# Mutating a minibinder against an Erwiniaceae repressor

The target is a repressor from Erwiniaceae, possibly one domain of it: MNRQTIGDRIRARRKECRLTQKALAAKVGVSHVAISQWEKDETVPRGENLLRVAAALGCTPAWVFDGEGDLFMLPTSPTERAHAVPIISYQQAANWRGTAFLESPEGVSWLQSNVDLSSAAFALIITGNAMEPEFRAGDAIIIDPAVTPIPGDFVVAATGSEALFAKYRPRGMVEGEEVFELVQLNDDYPSLRSNQTPVSLAGTLIEHRRYRQKTTTQA

The starting minibinder has 87 residues: SAAAYAARLRRLFKEYLDNRLSALSAEEKQMFLDYFDRKMAEAPQTKEGLLKVAKEVVEIAIEEYDIFRRNGGDRRRLRRRLRRRLR

Here is the predicted structure of the unmutated complex.
């Protein structure tokens, strides 16, 4: 069995967390180059940086350093891992800052989650049928702005003062510009392209919840 | 009224501390609430002034919580930082 290096463990865990090197660097407070050097074993994270990278990856410094002990930093029970996220409106999601809950006219409802989420994470309740059949009105979705999507992920994107929940499809460079497409799963609804309509990504879907509905009776 | 609006912002902040920043201890949450109360009292007593200050306090809480988590949940370090920053 091959022994993993510190760099191997950092890279593997970063990919499990679905973070780019740049995103991990931002969470740790170092340059992108520093992450690359650690992952290539050209340097090692020392002292405070070892603690910071372990925390950013949700694991213990001991596990990062030598692969021993528990992977997870916090001793947890299911209740201790629960995180509550605010349920917000689509208008709030279009310009979401972690403080936007202060502007809710009727207060805030909180949704519990067992997933480790960034402090900026939020929840939406699906409305309409644009993302059927996979997402139905009334379903809850949890979105994390700190997670970079990969092709085929679902995202929330701002379109002016409103937000759109859609499938993320990168399209590469078009006329010197990086382009992605936002695809609504219901064929009756149009797709949007980032180079034709101003859009910005607000976050990536982490969790989707659907309460089981009773079998529809003929009414 | 400005007082009612400030009280509403405080309730929302307390809910945020309890639900979103739940790894903070009761003492640390109270340090943030005491700081919030002081800054709100110093703020212009308009809706815009109160909201602006409330947002600034929430941003500090988010920042310090993120640092706390990145530091492996080091409570002693967190409390030292809070005593300095919430002065």

All structures and binding effects here are computed predictions, not experimental findings.

1. What happens with N19S in helix 1 and L51E in helix 3? The pair is predicted to weaken binding greatly. In the starting design, Asn19 shares a backbone hydrogen bond with target Ala84 and rests against target Trp110, while Leu51 touches target Glu103. The variant cannot be placed reliably. Serine offers less packing surface and glutamate may repel Glu103, so either could be responsible.

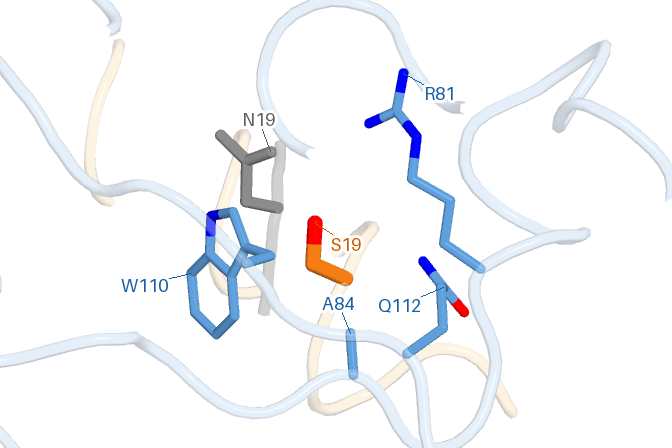
N19S near target Ala84 and Trp110, with the old side chain gray, the new one orange and target residues blue. In every panel, a dashed line is a polar contact in that particular model; the text follows the consensus of the predictions, so the two can differ.

2. Does A23E, in the loop after helix 1, make a difference? Predicted binding is essentially unchanged, so the starting design remains the incumbent. Ala23 has no stable partner, whereas glutamate forms a salt bridge with target Arg81. The charge pair may only repay the cost of shedding water.

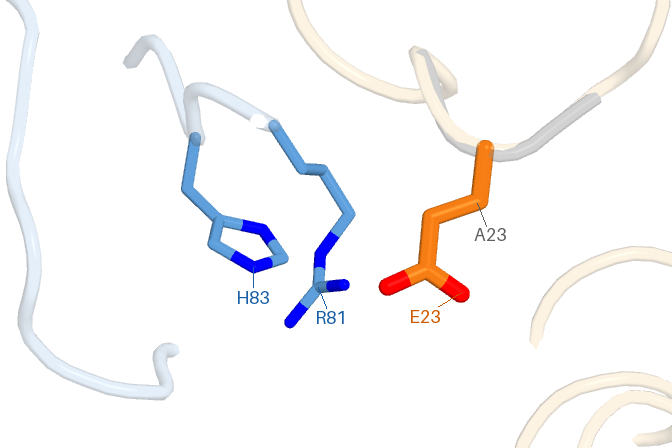
A23E near target Arg81 and His83, with the old binder overlaid on the new pose.

3. How does Y16H fare in helix 1? It is predicted to weaken binding. Tyr16 lies against target Phe101 and Trp110 and hydrogen-bonds to the backbone of target Ser119. No dependable pose emerges for histidine, but its more polar ring plausibly suits those aromatic neighbors less well.

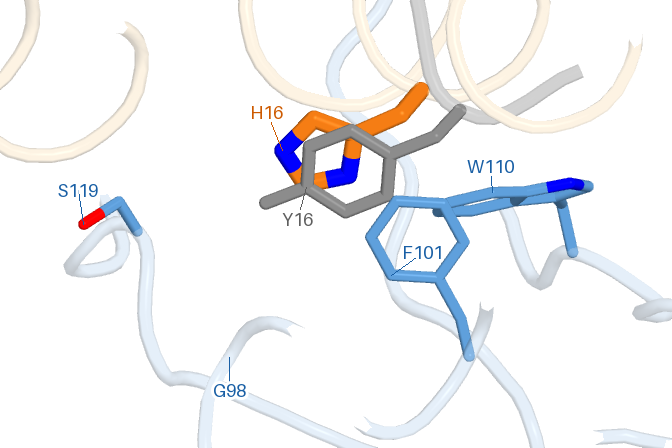
Y16H with target Phe101, Trp110 and Ser119.

4. What about E15L in helix 1 with E59H in helix 3? Weaker binding is predicted. Glu15 only grazes target Val108 and Trp110, while Glu59 sits against target Thr99. The mutations remove two negative charges, but the variant's placement is uncertain and these modest contacts do not explain the decline.

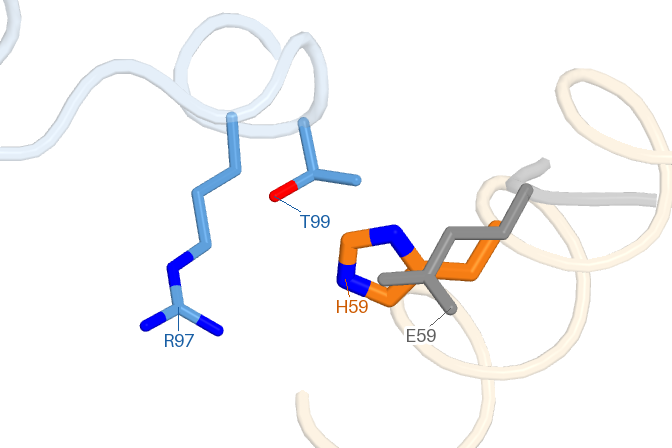
E59H beside target Arg97 and Thr99.

5. What does K55L do in helix 3? This mutation is predicted to weaken binding sharply. Lys55 runs along target Thr99 and Leu102 and ends in a salt bridge with target Glu103. Leucine offers hydrocarbon without the reach or charge. That suggests the salt bridge matters, although there is no trustworthy new pose to check.

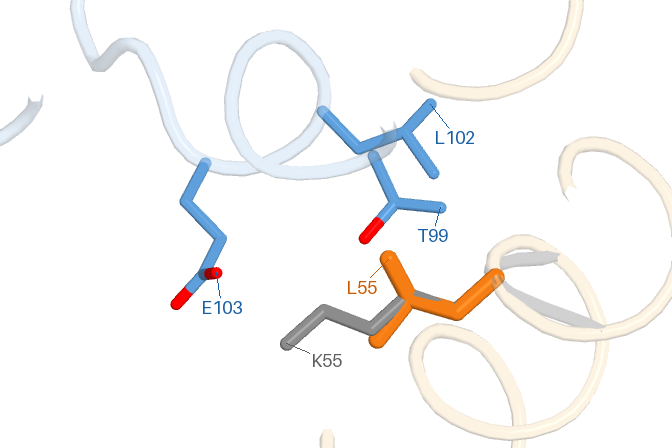
K55L overlaid on the earlier pose, with target Thr99, Leu102 and Glu103.

6. How does helix 1 respond to Y16F and R20F? Predicted binding holds steady, and the incumbent stays. Phe16 keeps the contacts with target Phe101 and Trp110 but loses tyrosine's hydrogen bond. Phe20 gives up arginine's bonds to the target backbone at Leu117 and Ser118, while adding contact with target Val85 and Pro86. Either those bonds contribute little or the extra nonpolar packing compensates.

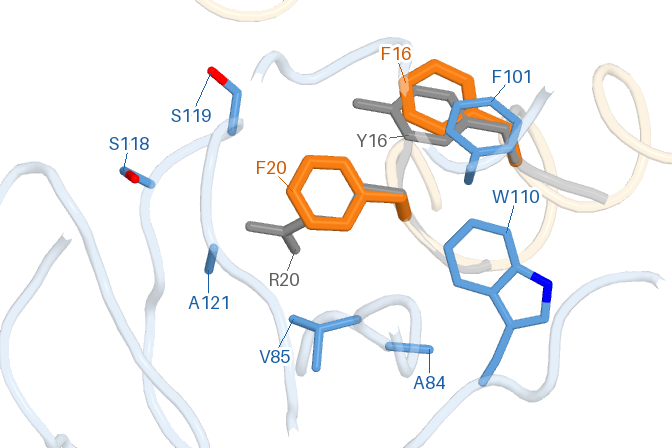
Y16F and R20F among target Val85, Phe101, Trp110 and Ser119.

7. What follows from E15Y in helix 1 and I62T in helix 3? Together they are predicted to weaken binding severely. A bulky ring replaces a glutamate that skims target Val108 and Trp110, and a smaller, polar threonine replaces the isoleucine resting on target Gly98. Crowding or lost packing could contribute, but the variant has no reliable pose and neither mutation is isolated.

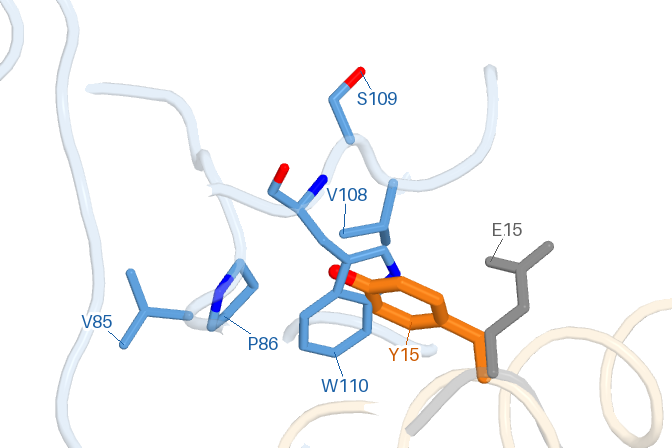
E15Y overlaid on the earlier pose, near target Val108 and Trp110.

8. And I62Q alone? It is predicted to strengthen binding and becomes part of the incumbent. Gln62 preserves isoleucine's contact with target Gly98, hydrogen-bonds to that residue's backbone, and also touches and hydrogen-bonds to target Ser119. Binder Leu21 and Tyr65 now meet Ser119 too. Glycine leaves its backbone accessible, which probably suits a long side chain with an amide tip.

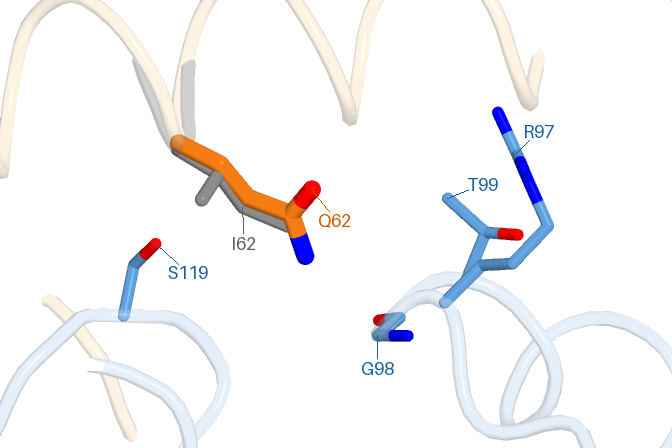
I62Q near target Gly98 and Ser119, with the old binder overlaid on the new pose.

9. Where do L51G and K55R, both in helix 3, lead? They are predicted to weaken binding. Glycine loses Leu51's contacts with target Leu102 and Glu103 and may loosen the helix. Arg55 still lies against target Thr99 and Leu102, but despite its positive charge it does not reproduce lysine's salt bridge to Glu103. Binder Arg69 also loses its hold on target Leu117. Either mutation could account for the result.

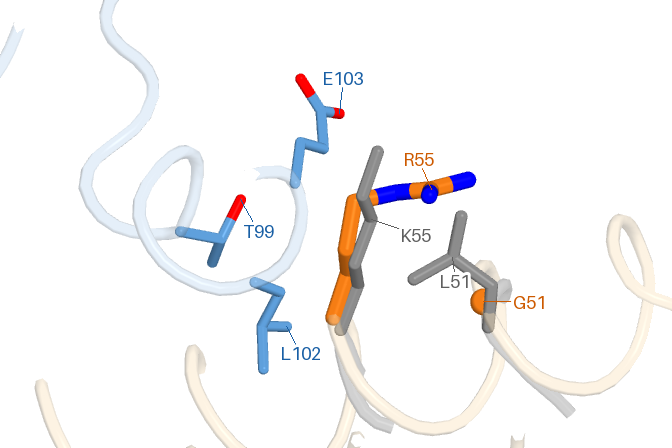
L51G and K55R with target Thr99, Leu102 and Glu103.

10. What comes of R20S and S22G, where helix 1 runs into a loop? The pair is predicted to strengthen binding, and both are carried forward. In the incumbent, Arg20 reaches target His83, Val85, Trp110 and Leu117 through Ser119. Ser20 instead hydrogen-bonds to the backbone of target Ala84 through both its backbone and its side chain. Gly22 drops serine's bond to target Ala82. A small residue beside a more flexible loop may let the backbones fit better, though the two effects cannot be separated.

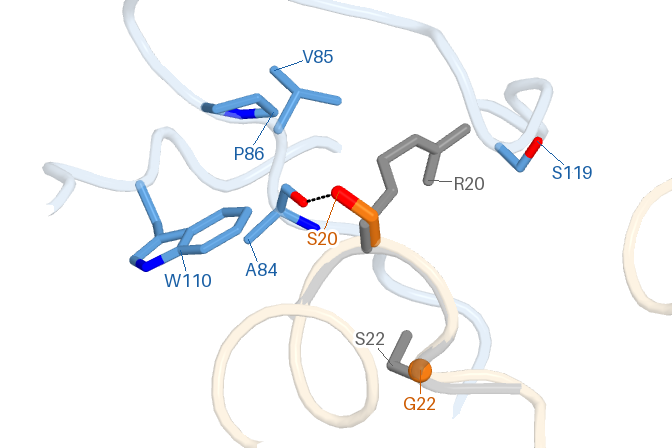
R20S and S22G near target Ala84, Val85 and Trp110, with the old binder overlaid on the new pose.

11. How do L12K and E15I play out in helix 1? Binding is predicted to weaken. Lys12 retains leucine's contacts with target Phe101 and Leu102 and adds hydrogen bonds to the target backbone at Leu102 and Ser104. Ile15 touches target Trp110 but cannot make the hydrogen bond that Glu15 now forms with it, and binder Arg8 loses its bond to Ser104. These losses may outweigh the gains.

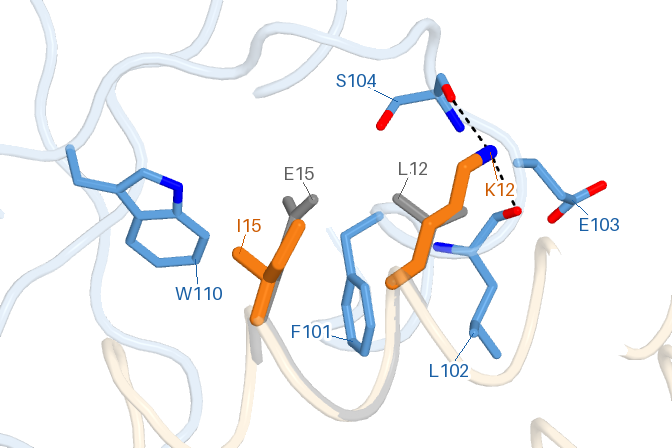
L12K and E15I near target Phe101, Leu102, Ser104 and Trp110, with the old binder overlaid on the new pose.

12. What is the effect of A23N in the loop and A54N in helix 3? They are predicted to weaken binding substantially. Asn23 gains a hydrogen bond to target His83, and position 54 only brushes target Leu102 before and after. However, binder Leu9 and Leu51 lose contact with Leu102, and binder Leu12 with target Phe101. A larger, polar residue at 54 may disturb this hydrophobic cluster, but it is not tested alone.

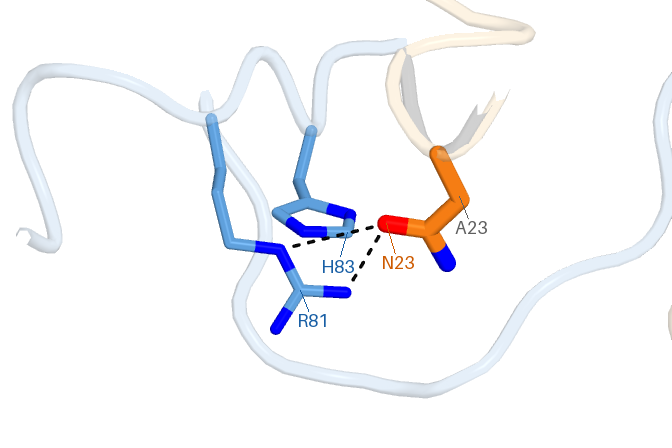
A23N near target Arg81 and His83, with the old binder overlaid on the new pose.

13. Do E15D in helix 1 and L51F in helix 3 change much? A large weakening is predicted. The shorter Asp15 loses glutamate's hydrogen bond to target Trp110 and scarcely reaches the ring. Phe51 keeps leucine's partners, target Leu102 and Glu103, while binder Ser20 loses its backbone pairing with target Ala84. Less reach at 15 or more bulk at 51 could be upsetting the fit.

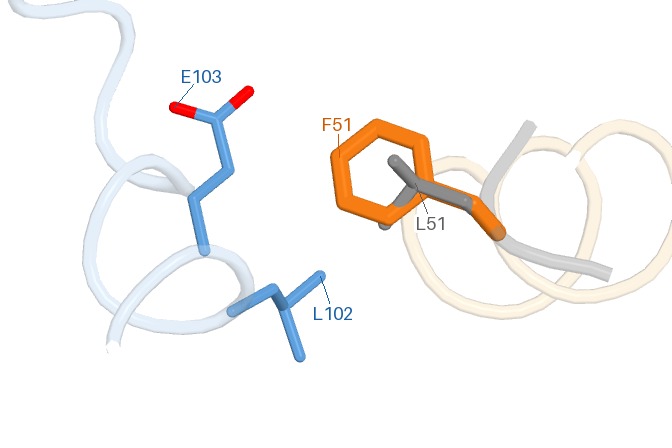
L51F beside target Leu102 and Glu103.

14. What if L12K is paired with Y16I in helix 1? This combination is predicted to strengthen binding and joins the incumbent. Lys12 keeps leucine's packing against target Phe101 and Leu102 and adds hydrogen bonds to target Ser104 and the backbone of target Pro105. Ile16 retains only Phe101 among tyrosine's partners. The binder shifts, bringing its Glu15 against Phe101 and its Glu59 against target Thr99. Lysine's nonpolar stem and charged tip seem suited to this spot where helix meets loop, but trial 11 suggests that any benefit depends on its neighbors.

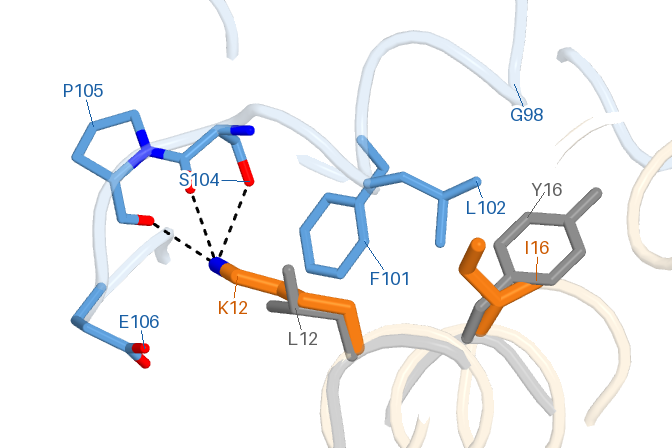
L12K and Y16I near target Phe101, Leu102, Ser104 and Pro105, with the old binder overlaid on the new pose.

15. Do R75L and R76K in helix 4 matter? They leave predicted binding about where it was and are not kept. Neither arginine has a lasting target contact. Leu75 forms a backbone hydrogen bond with target Ala26, and Lys76 touches target Val30. These contacts lie outside the main site and apparently add little.

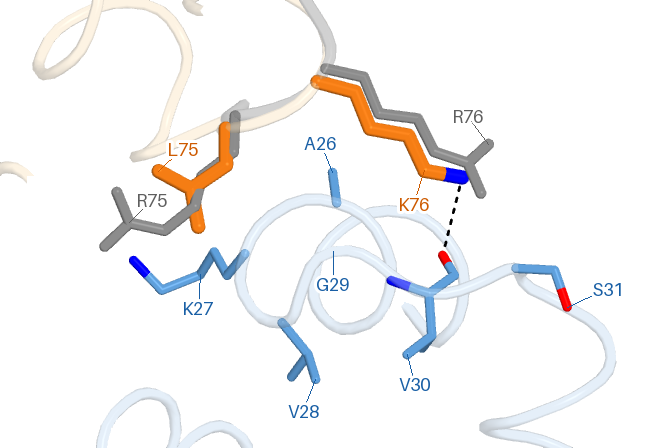
R75L and R76K near target Ala26 and Val30.

The best design comes from trial 14 and carries L12K, Y16I, R20S, S22G and I62Q. Its interface is modelled with confidence, and it is predicted to bind far better than the starting design.

Its sequence is: SAAAYAARLRRKFKEILDNSLGALSAEEKQMFLDYFDRKMAEAPQTKEGLLKVAKEVVEIAQEEYDIFRRNGGDRRRLRRRLRRRLR

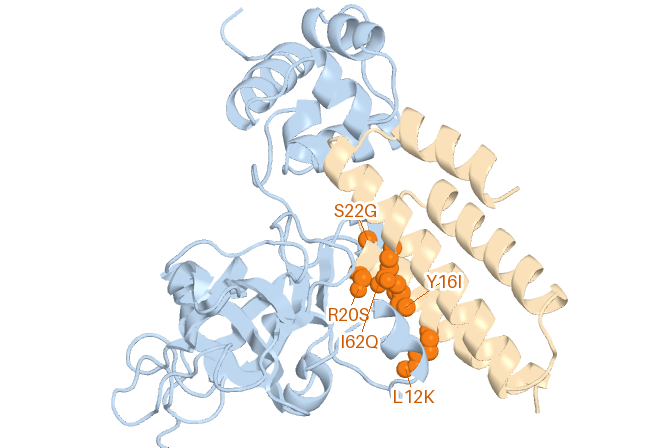
The final complex, with the target pale blue, the binder pale orange and side chains that differ from the start as orange spheres.

What does this target want from a binder? The predictions favor nonpolar cover for target Phe101 and Leu102, supplied by binder Leu9, Ile16, Leu51, Val58 and the stems of Lys12 and Lys55. Around that patch, they favor polar side chains with enough reach: Lys12 for target Ser104, Glu15 for target Trp110 and Lys55 for target Glu103.

At the end of helix 1, they favor Asn19 and a small Ser20 pairing with the backbone of target Ala84, with Gly22 nearby. On helix 3, they favor Gln62 against target Gly98 and Ser119. Binder Tyr65 and Asp66 also engage Ser119, and binder Arg69 forms a salt bridge with target Asp116.

The predictions argue against histidine at binder position 16 and leucine at 55. Every variant that alters Glu15, Asn19, Leu51, Ala54 or Glu59 also fares worse, although each carries a second mutation. Extra contacts from position 23 or helix 4 bring no predicted gain in these trials, so the fit at the main site appears to matter more than added bonds around its edges.